The starting design is a nanobody modelled against a HEPN domain-containing protein from Bacteroidales. It lays its CDR2 and CDR3 loops across a largely helical face of the target, with help from the framework. All structures and outcomes here are computed, not measured, and each change in binding reflects how a structure prediction model rates that variant's interface.

Target sequence: MLETKRFLYVGFMCHQVIEKALKAYWSKVLEEHPLKIHHLSRLAAKSGLTYELSEEQLDFIDSLEPLNIEARSPLYKDRLMKTLTEERCKELVKQTDELRLWIKSRL

Starting nanobody: EVQLQASGGGLVQPGGSLRLSCAASGITSSISLMSWYRQAPGKQREVVATIYRRGVTIYQDSVEGRFTISRDMAKNTVYLQMNSLKPEDTAVYFCNAEFHRRPYKEYWGQGTQVTVSS

Residues are numbered sequentially along each chain, not by an antibody scheme. In the binder's CDR2, Arg53 and Arg54 pair with an acidic patch formed by target Glu55 and Asp59, while Tyr52, Val56 and Ile58 cover the stretch around target Asp62, Glu65 and Pro66. Binder Tyr59, Asp61 and Glu64 reach the target's Arg72, Ser73 and Arg79. CDR3, from Glu98 to Tyr104, lies against the target between Ser41 and Leu58. Each variant is built on the best design so far, called the template, and compared with it.

Should histidine 100 in CDR3 be mutated to leucine, recognition of the target is predicted to deteriorate sharply. The histidine rests against target Ser41 and Ala45, and its backbone hydrogen bonds to target Thr50. With leucine, the model cannot place the binder reliably. Leucine has the same backbone, so the loss probably traces to the flat, polar ring it replaces.

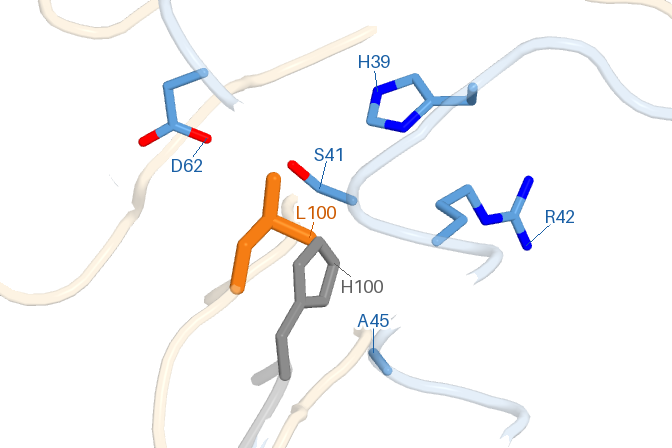
Histidine 100 to leucine near target Ser41, Arg42 and Ala45, with the old side chain in gray, the new one in orange and target residues in blue. Each close-up shows one of several predicted models, with close polar atoms joined by dashes; the text follows the consensus of the predictions, so the two can differ.

For the valine 56 to arginine variant, predicted affinity falls far below the template's. This CDR2 valine sits against target Asp62 and Pro66. An arginine might seem a natural partner for the aspartate, but no dependable complex emerges. The site may have room only for a compact side chain.

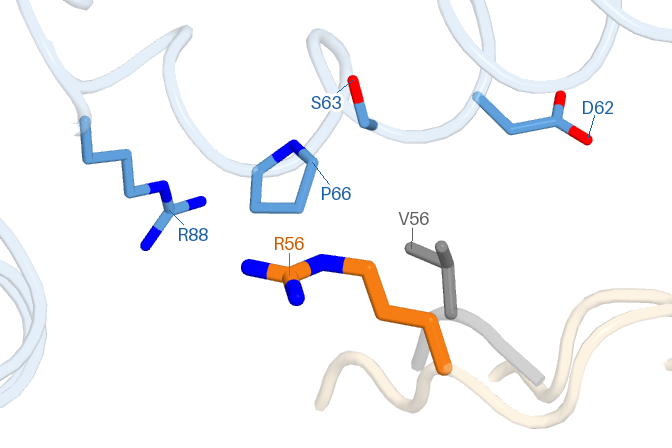
Valine 56 to arginine, with target Asp62, Ser63 and Pro66.

Mutating tyrosine 104 to leucine likely disfavors complex formation. The CDR3 tyrosine lies against target Lys46, whereas leucine touches target Ala45 instead, and binder Arg102 loses its hydrogen bond to the backbone of target Tyr51. An aromatic ring offers a broad surface for a lysine's long side chain, which leucine presumably cannot match.

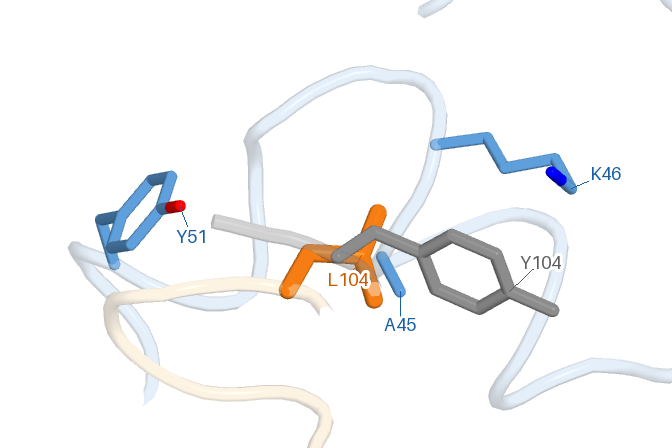
Tyrosine 104 to leucine, with target Ala45, Lys46 and Tyr51.

With the template as the baseline, glutamate 98 to asparagine greatly lowers predicted affinity. The glutamate, in CDR3, leans on target Arg42 and forms a salt bridge with it. Asparagine is shorter and uncharged, and the variant has no trustworthy pose. Charge, reach or both appear to matter here.

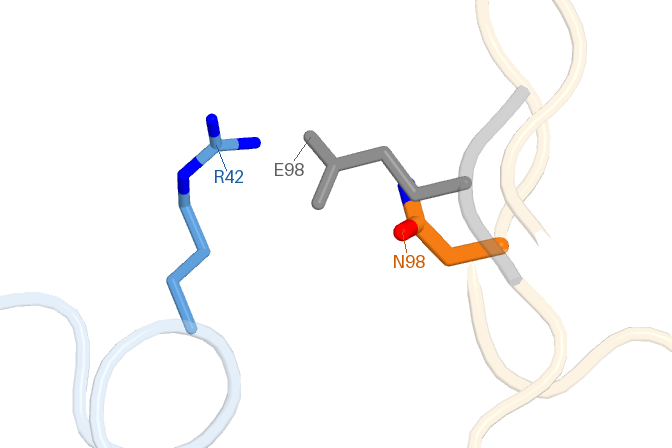
Glutamate 98 to asparagine, with target Arg42.

The modelled interaction of the histidine 100 to valine variant loses a great deal of strength against the template. The histidine's fit against target Ser41 and Ala45 again gives way to an uncertain placement of the binder. Since both leucine and the smaller valine do poorly, aliphatic bulk seems to be no substitute for the imidazole ring.

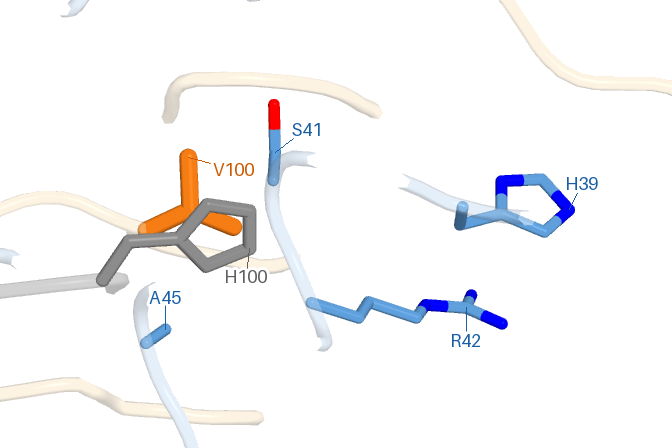
Histidine 100 to valine, with target His39, Ser41, Arg42 and Ala45.

Arginine 54 to tyrosine, within CDR2, is predicted to disfavor binding. The arginine forms a salt bridge with target Asp59, which the tyrosine only grazes, and the binder shifts. It gains contacts from Ile58 to target Tyr76, from Glu64 to target Ser73 and from His100 to target Ser41, the latter pair being hydrogen bonds. However, binder Arg53 loses its salt bridge to target Glu55, Tyr52 leaves target Asp62, and Ile58 leaves target Glu65. The positive charge probably helps hold the whole loop in register on the acidic patch.

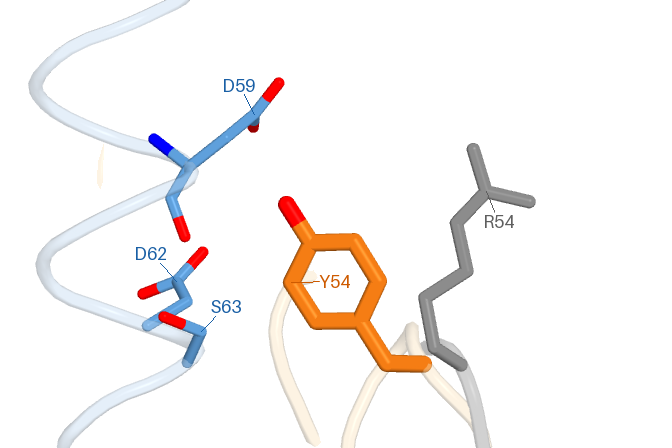
Arginine 54 to tyrosine, with target Asp59, Asp62 and Ser63, and the old binder laid onto the new pose.

Should tyrosine 59 in CDR2 become phenylalanine, recognition of the target is expected to improve. Both residues hydrogen bond to target Arg72 through the backbone, so removing the hydroxyl costs no direct contact. Elsewhere, binder Arg102 loses its hydrogen bond to the backbone of target Tyr51. These contacts do not explain the gain. Phe59 is carried forward in the new template.

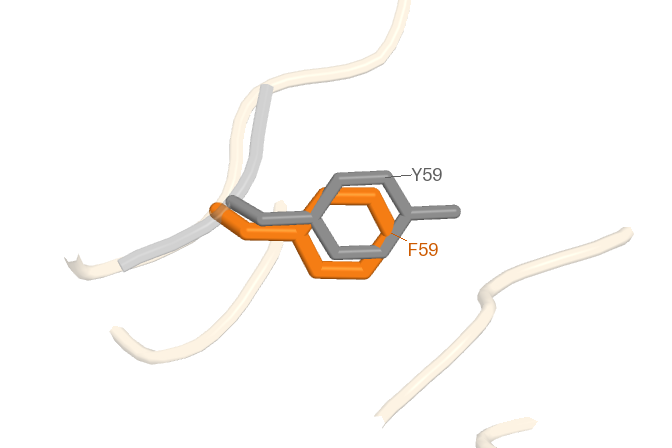
Tyrosine 59 to phenylalanine, with no target residue close enough to be drawn.

For histidine 100 to leucine on the Phe59 template, predicted affinity falls steeply. The histidine still meets target Ser41, Ala45 and Thr50 in this background, and the leucine variant again lacks a reliable pose. The gain in CDR2 does not make up for this mutation in CDR3.

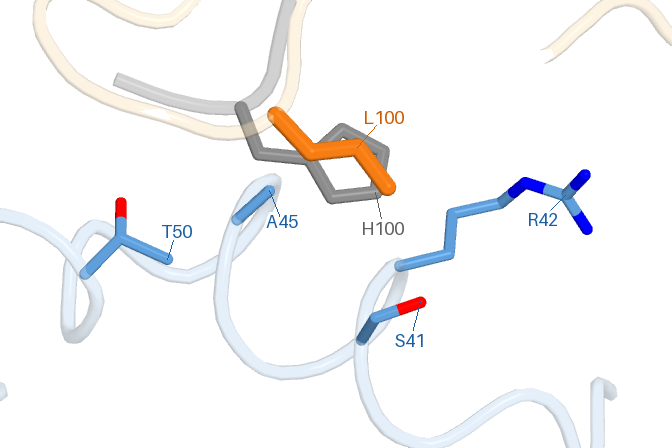
Histidine 100 to leucine, with target Ser41, Arg42, Ala45 and Thr50.

Arginine 101 to tyrosine likely disfavors complex formation, and by a wide margin. In the template, this CDR3 arginine forms a salt bridge with target Glu55, hydrogen bonds to the backbone of target Leu53 and rests on target Leu58. Tyrosine lies against Thr50 and Leu58 of the target but makes neither polar interaction. Binder Arg54 picks up a salt bridge to target Glu55 and the backbone of binder Arg102 bonds to target Tyr51, while binder Arg53 loses target Asp59. Nonpolar contact alone seems unable to replace the arginine's charged tip.

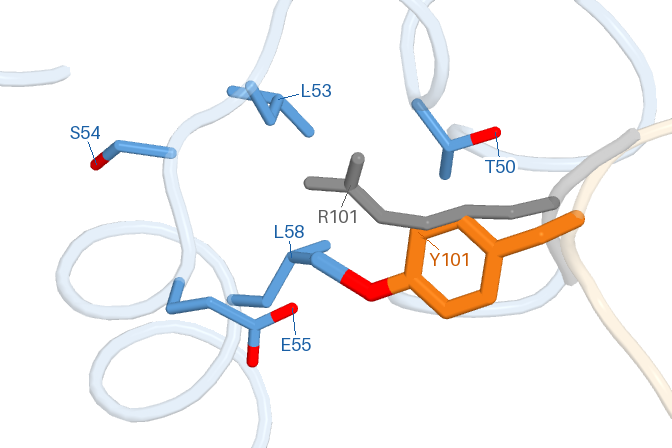
Arginine 101 to tyrosine, with target Thr50, Leu53, Glu55 and Leu58.

Taking the template as the baseline, arginine 101 to glycine lowers predicted affinity. Glycine keeps no consistent contact with the target, and neighboring binder His100 loses its backbone hydrogen bond to target Thr50. A new salt bridge between binder Glu64 and target Arg72 does not compensate. The penalty is smaller than with tyrosine, which suggests that an ill-suited ring disturbs this site more than an empty space does.

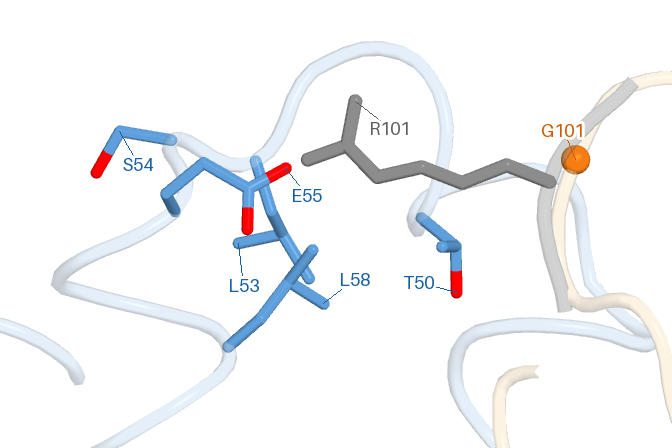
Arginine 101 to glycine, with target Thr50, Leu53, Glu55 and Leu58.

The interaction made by the arginine 102 to glycine variant is predicted to gain strength over the template. This CDR3 arginine lies against target Tyr51 with no salt bridge, and glycine only brushes target Thr50 and Tyr51. Less contact therefore accompanies a better result. The long, charged side chain may cost more to accommodate than it returns, though the contacts do not establish this. Gly102 joins Phe59 in the template.

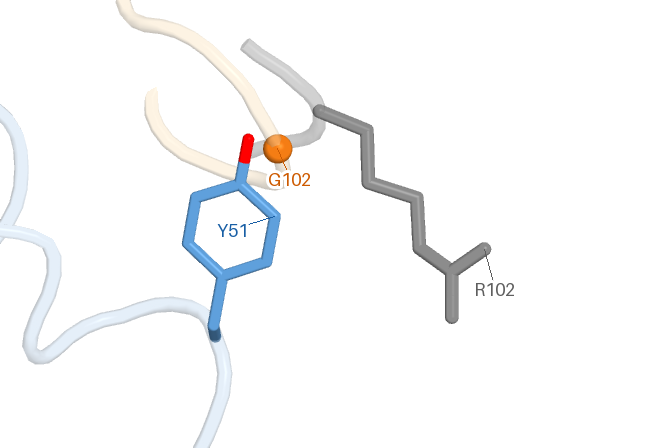
Arginine 102 to glycine, with target Tyr51.

Tyrosine 104 to arginine, within CDR3, strongly disfavors binding in the prediction. The tyrosine's contact with target Lys46 is lost to a model with no settled binding mode. Arginine would bring positive charge toward that lysine and nearby target Arg42. Repulsion, added to the loss of the ring, could explain why it fares worse than leucine did earlier.

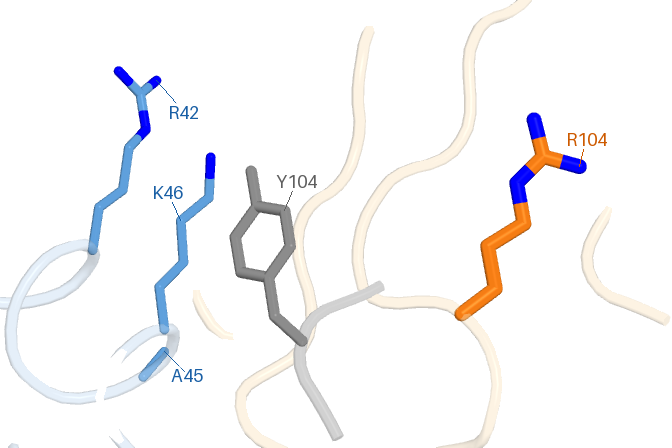
Tyrosine 104 to arginine, with target Arg42, Ala45 and Lys46, and the variant laid onto the template's pose.

Should glycine 102 be replaced by tyrosine, predicted recognition of the target continues essentially unaltered. Where glycine makes only glancing contact, the ring settles against target Gly48 and Tyr51, to no clear benefit. Since a large residue does about as well as the smallest, the earlier gain probably owes more to removing arginine than to glycine's size or flexibility. The template keeps Gly102.

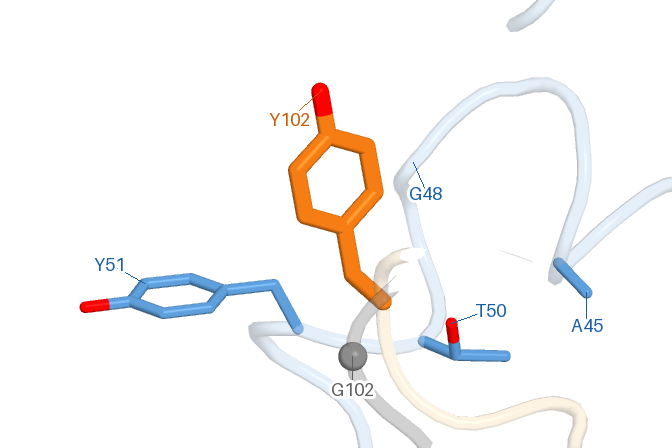
Glycine 102 to tyrosine, with target Ala45, Gly48, Thr50 and Tyr51.

For the tyrosine 52 to valine variant, computed affinity drops far below that of the template. Here the CDR2 tyrosine hydrogen bonds to target His39 and nestles against His39, Asp62 and Glu65 of the target. With valine, the binder's position is no longer well defined. Valine has neither the reach nor the hydroxyl to span these residues, and this variant cannot tell which loss matters more.

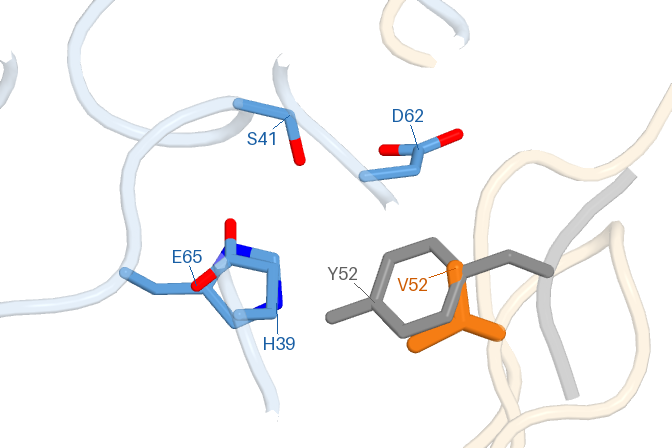
Tyrosine 52 to valine, with target His39, Ser41, Asp62 and Glu65.

Glutamate 98 to asparagine, now alongside Phe59 and Gly102, likely weighs heavily against complex formation. The template retains the salt bridge to target Arg42, and without the glutamate the model again finds no convincing complex. The same result in both backgrounds supports a central role for this charge pair.

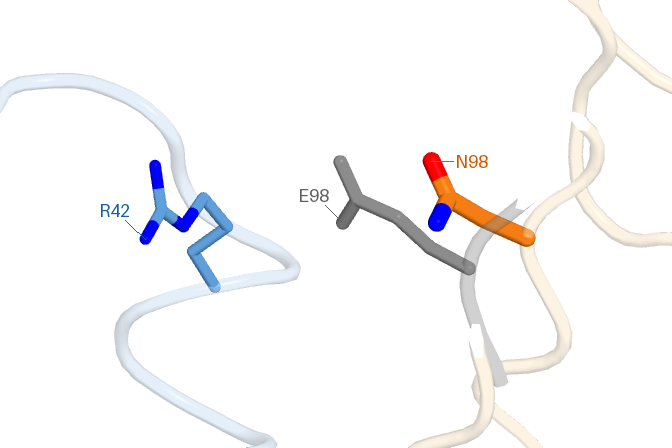
Glutamate 98 to asparagine, with target Arg42.

Relative to the template, isoleucine 58 to asparagine keeps predicted affinity near baseline. The CDR2 isoleucine covers target Glu65 and Pro66, whereas asparagine hydrogen bonds to target Arg72. Binder Val56 also gains contact with target Asp62 and Ser63. The exchange of nonpolar contact for a polar bond appears roughly even, and Ile58 stays.

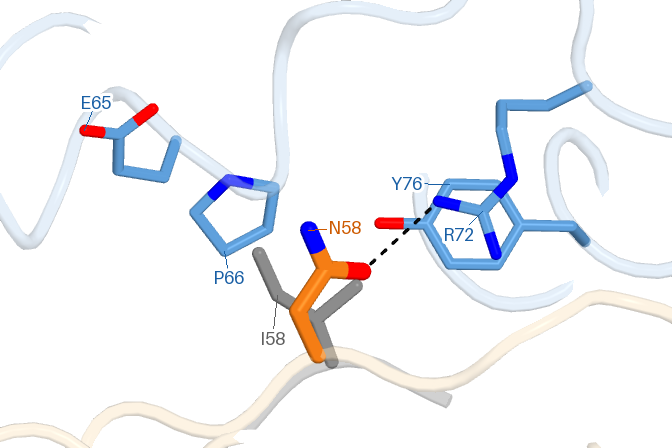
Isoleucine 58 to asparagine, with target Glu65, Pro66, Arg72 and Tyr76.

The modelled interaction of the phenylalanine 59 to proline variant keeps about the strength of the template. Proline preserves the backbone hydrogen bond to target Arg72, presumably through its carbonyl, and binder His100 gains contact with target Arg42. Tyrosine, phenylalanine and proline all make the same bond, so an aromatic ring seems unnecessary for it. Phe59 remains.

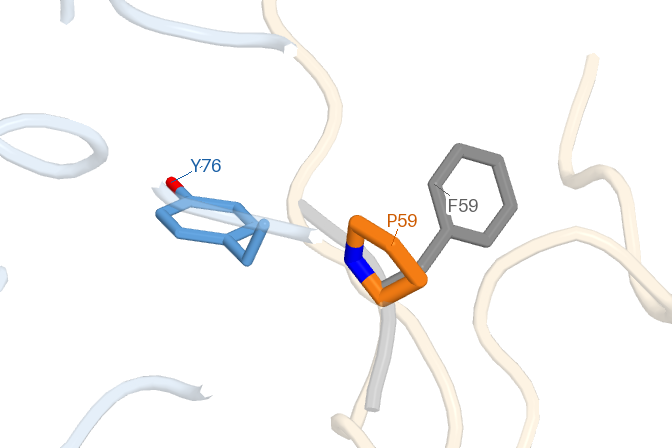
Phenylalanine 59 to proline, with target Tyr76.

The best design overall carries tyrosine 59 to phenylalanine and arginine 102 to glycine. Its predicted binding is far better than that of the starting design, and its interface is modelled with confidence.

Final nanobody: EVQLQASGGGLVQPGGSLRLSCAASGITSSISLMSWYRQAPGKQREVVATIYRRGVTIFQDSVEGRFTISRDMAKNTVYLQMNSLKPEDTAVYFCNAEFHRGPYKEYWGQGTQVTVSS

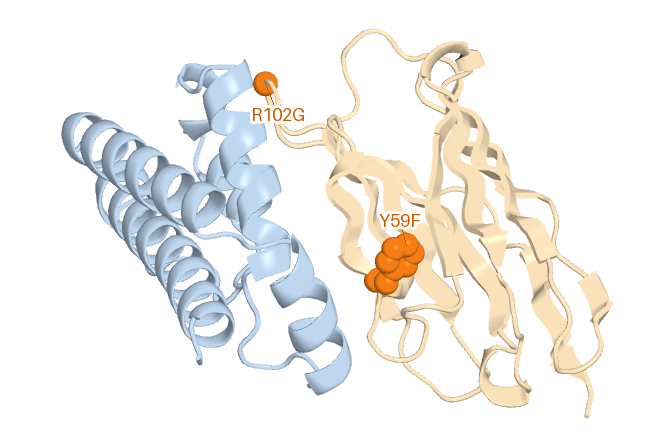
The whole final complex, with the target in pale blue, the binder in pale orange and the side chains that differ from the start as orange spheres.

For this target, the predictions favor a binder that matches charges patch by patch. The acidic surface at target Glu55 and Asp59 calls for arginines at binder positions 54 and 101, while target Arg42 calls for glutamate at 98. Binder Arg53 also pairs with the acidic patch, Asp61 and Glu64 pair with target Arg72 and Arg79, and framework Tyr37 hydrogen bonds to target Arg42, although none of these binder residues is tested by mutation.

The predictions also favor rings at particular binder positions: Tyr52 across target His39, Asp62 and Glu65, His100 against target Ser41 and Ala45, and Tyr104 against target Lys46. Position 56 does better with compact valine than with arginine. There is more freedom at 58, which takes isoleucine or asparagine, at 59, which takes phenylalanine or proline and binds through its backbone, and at 102, which takes glycine or tyrosine. The changes to avoid are aliphatic replacements for the rings at 52, 100 and 104, loss of charge at 54, 98 or 101, and arginine at 56, 102 or 104.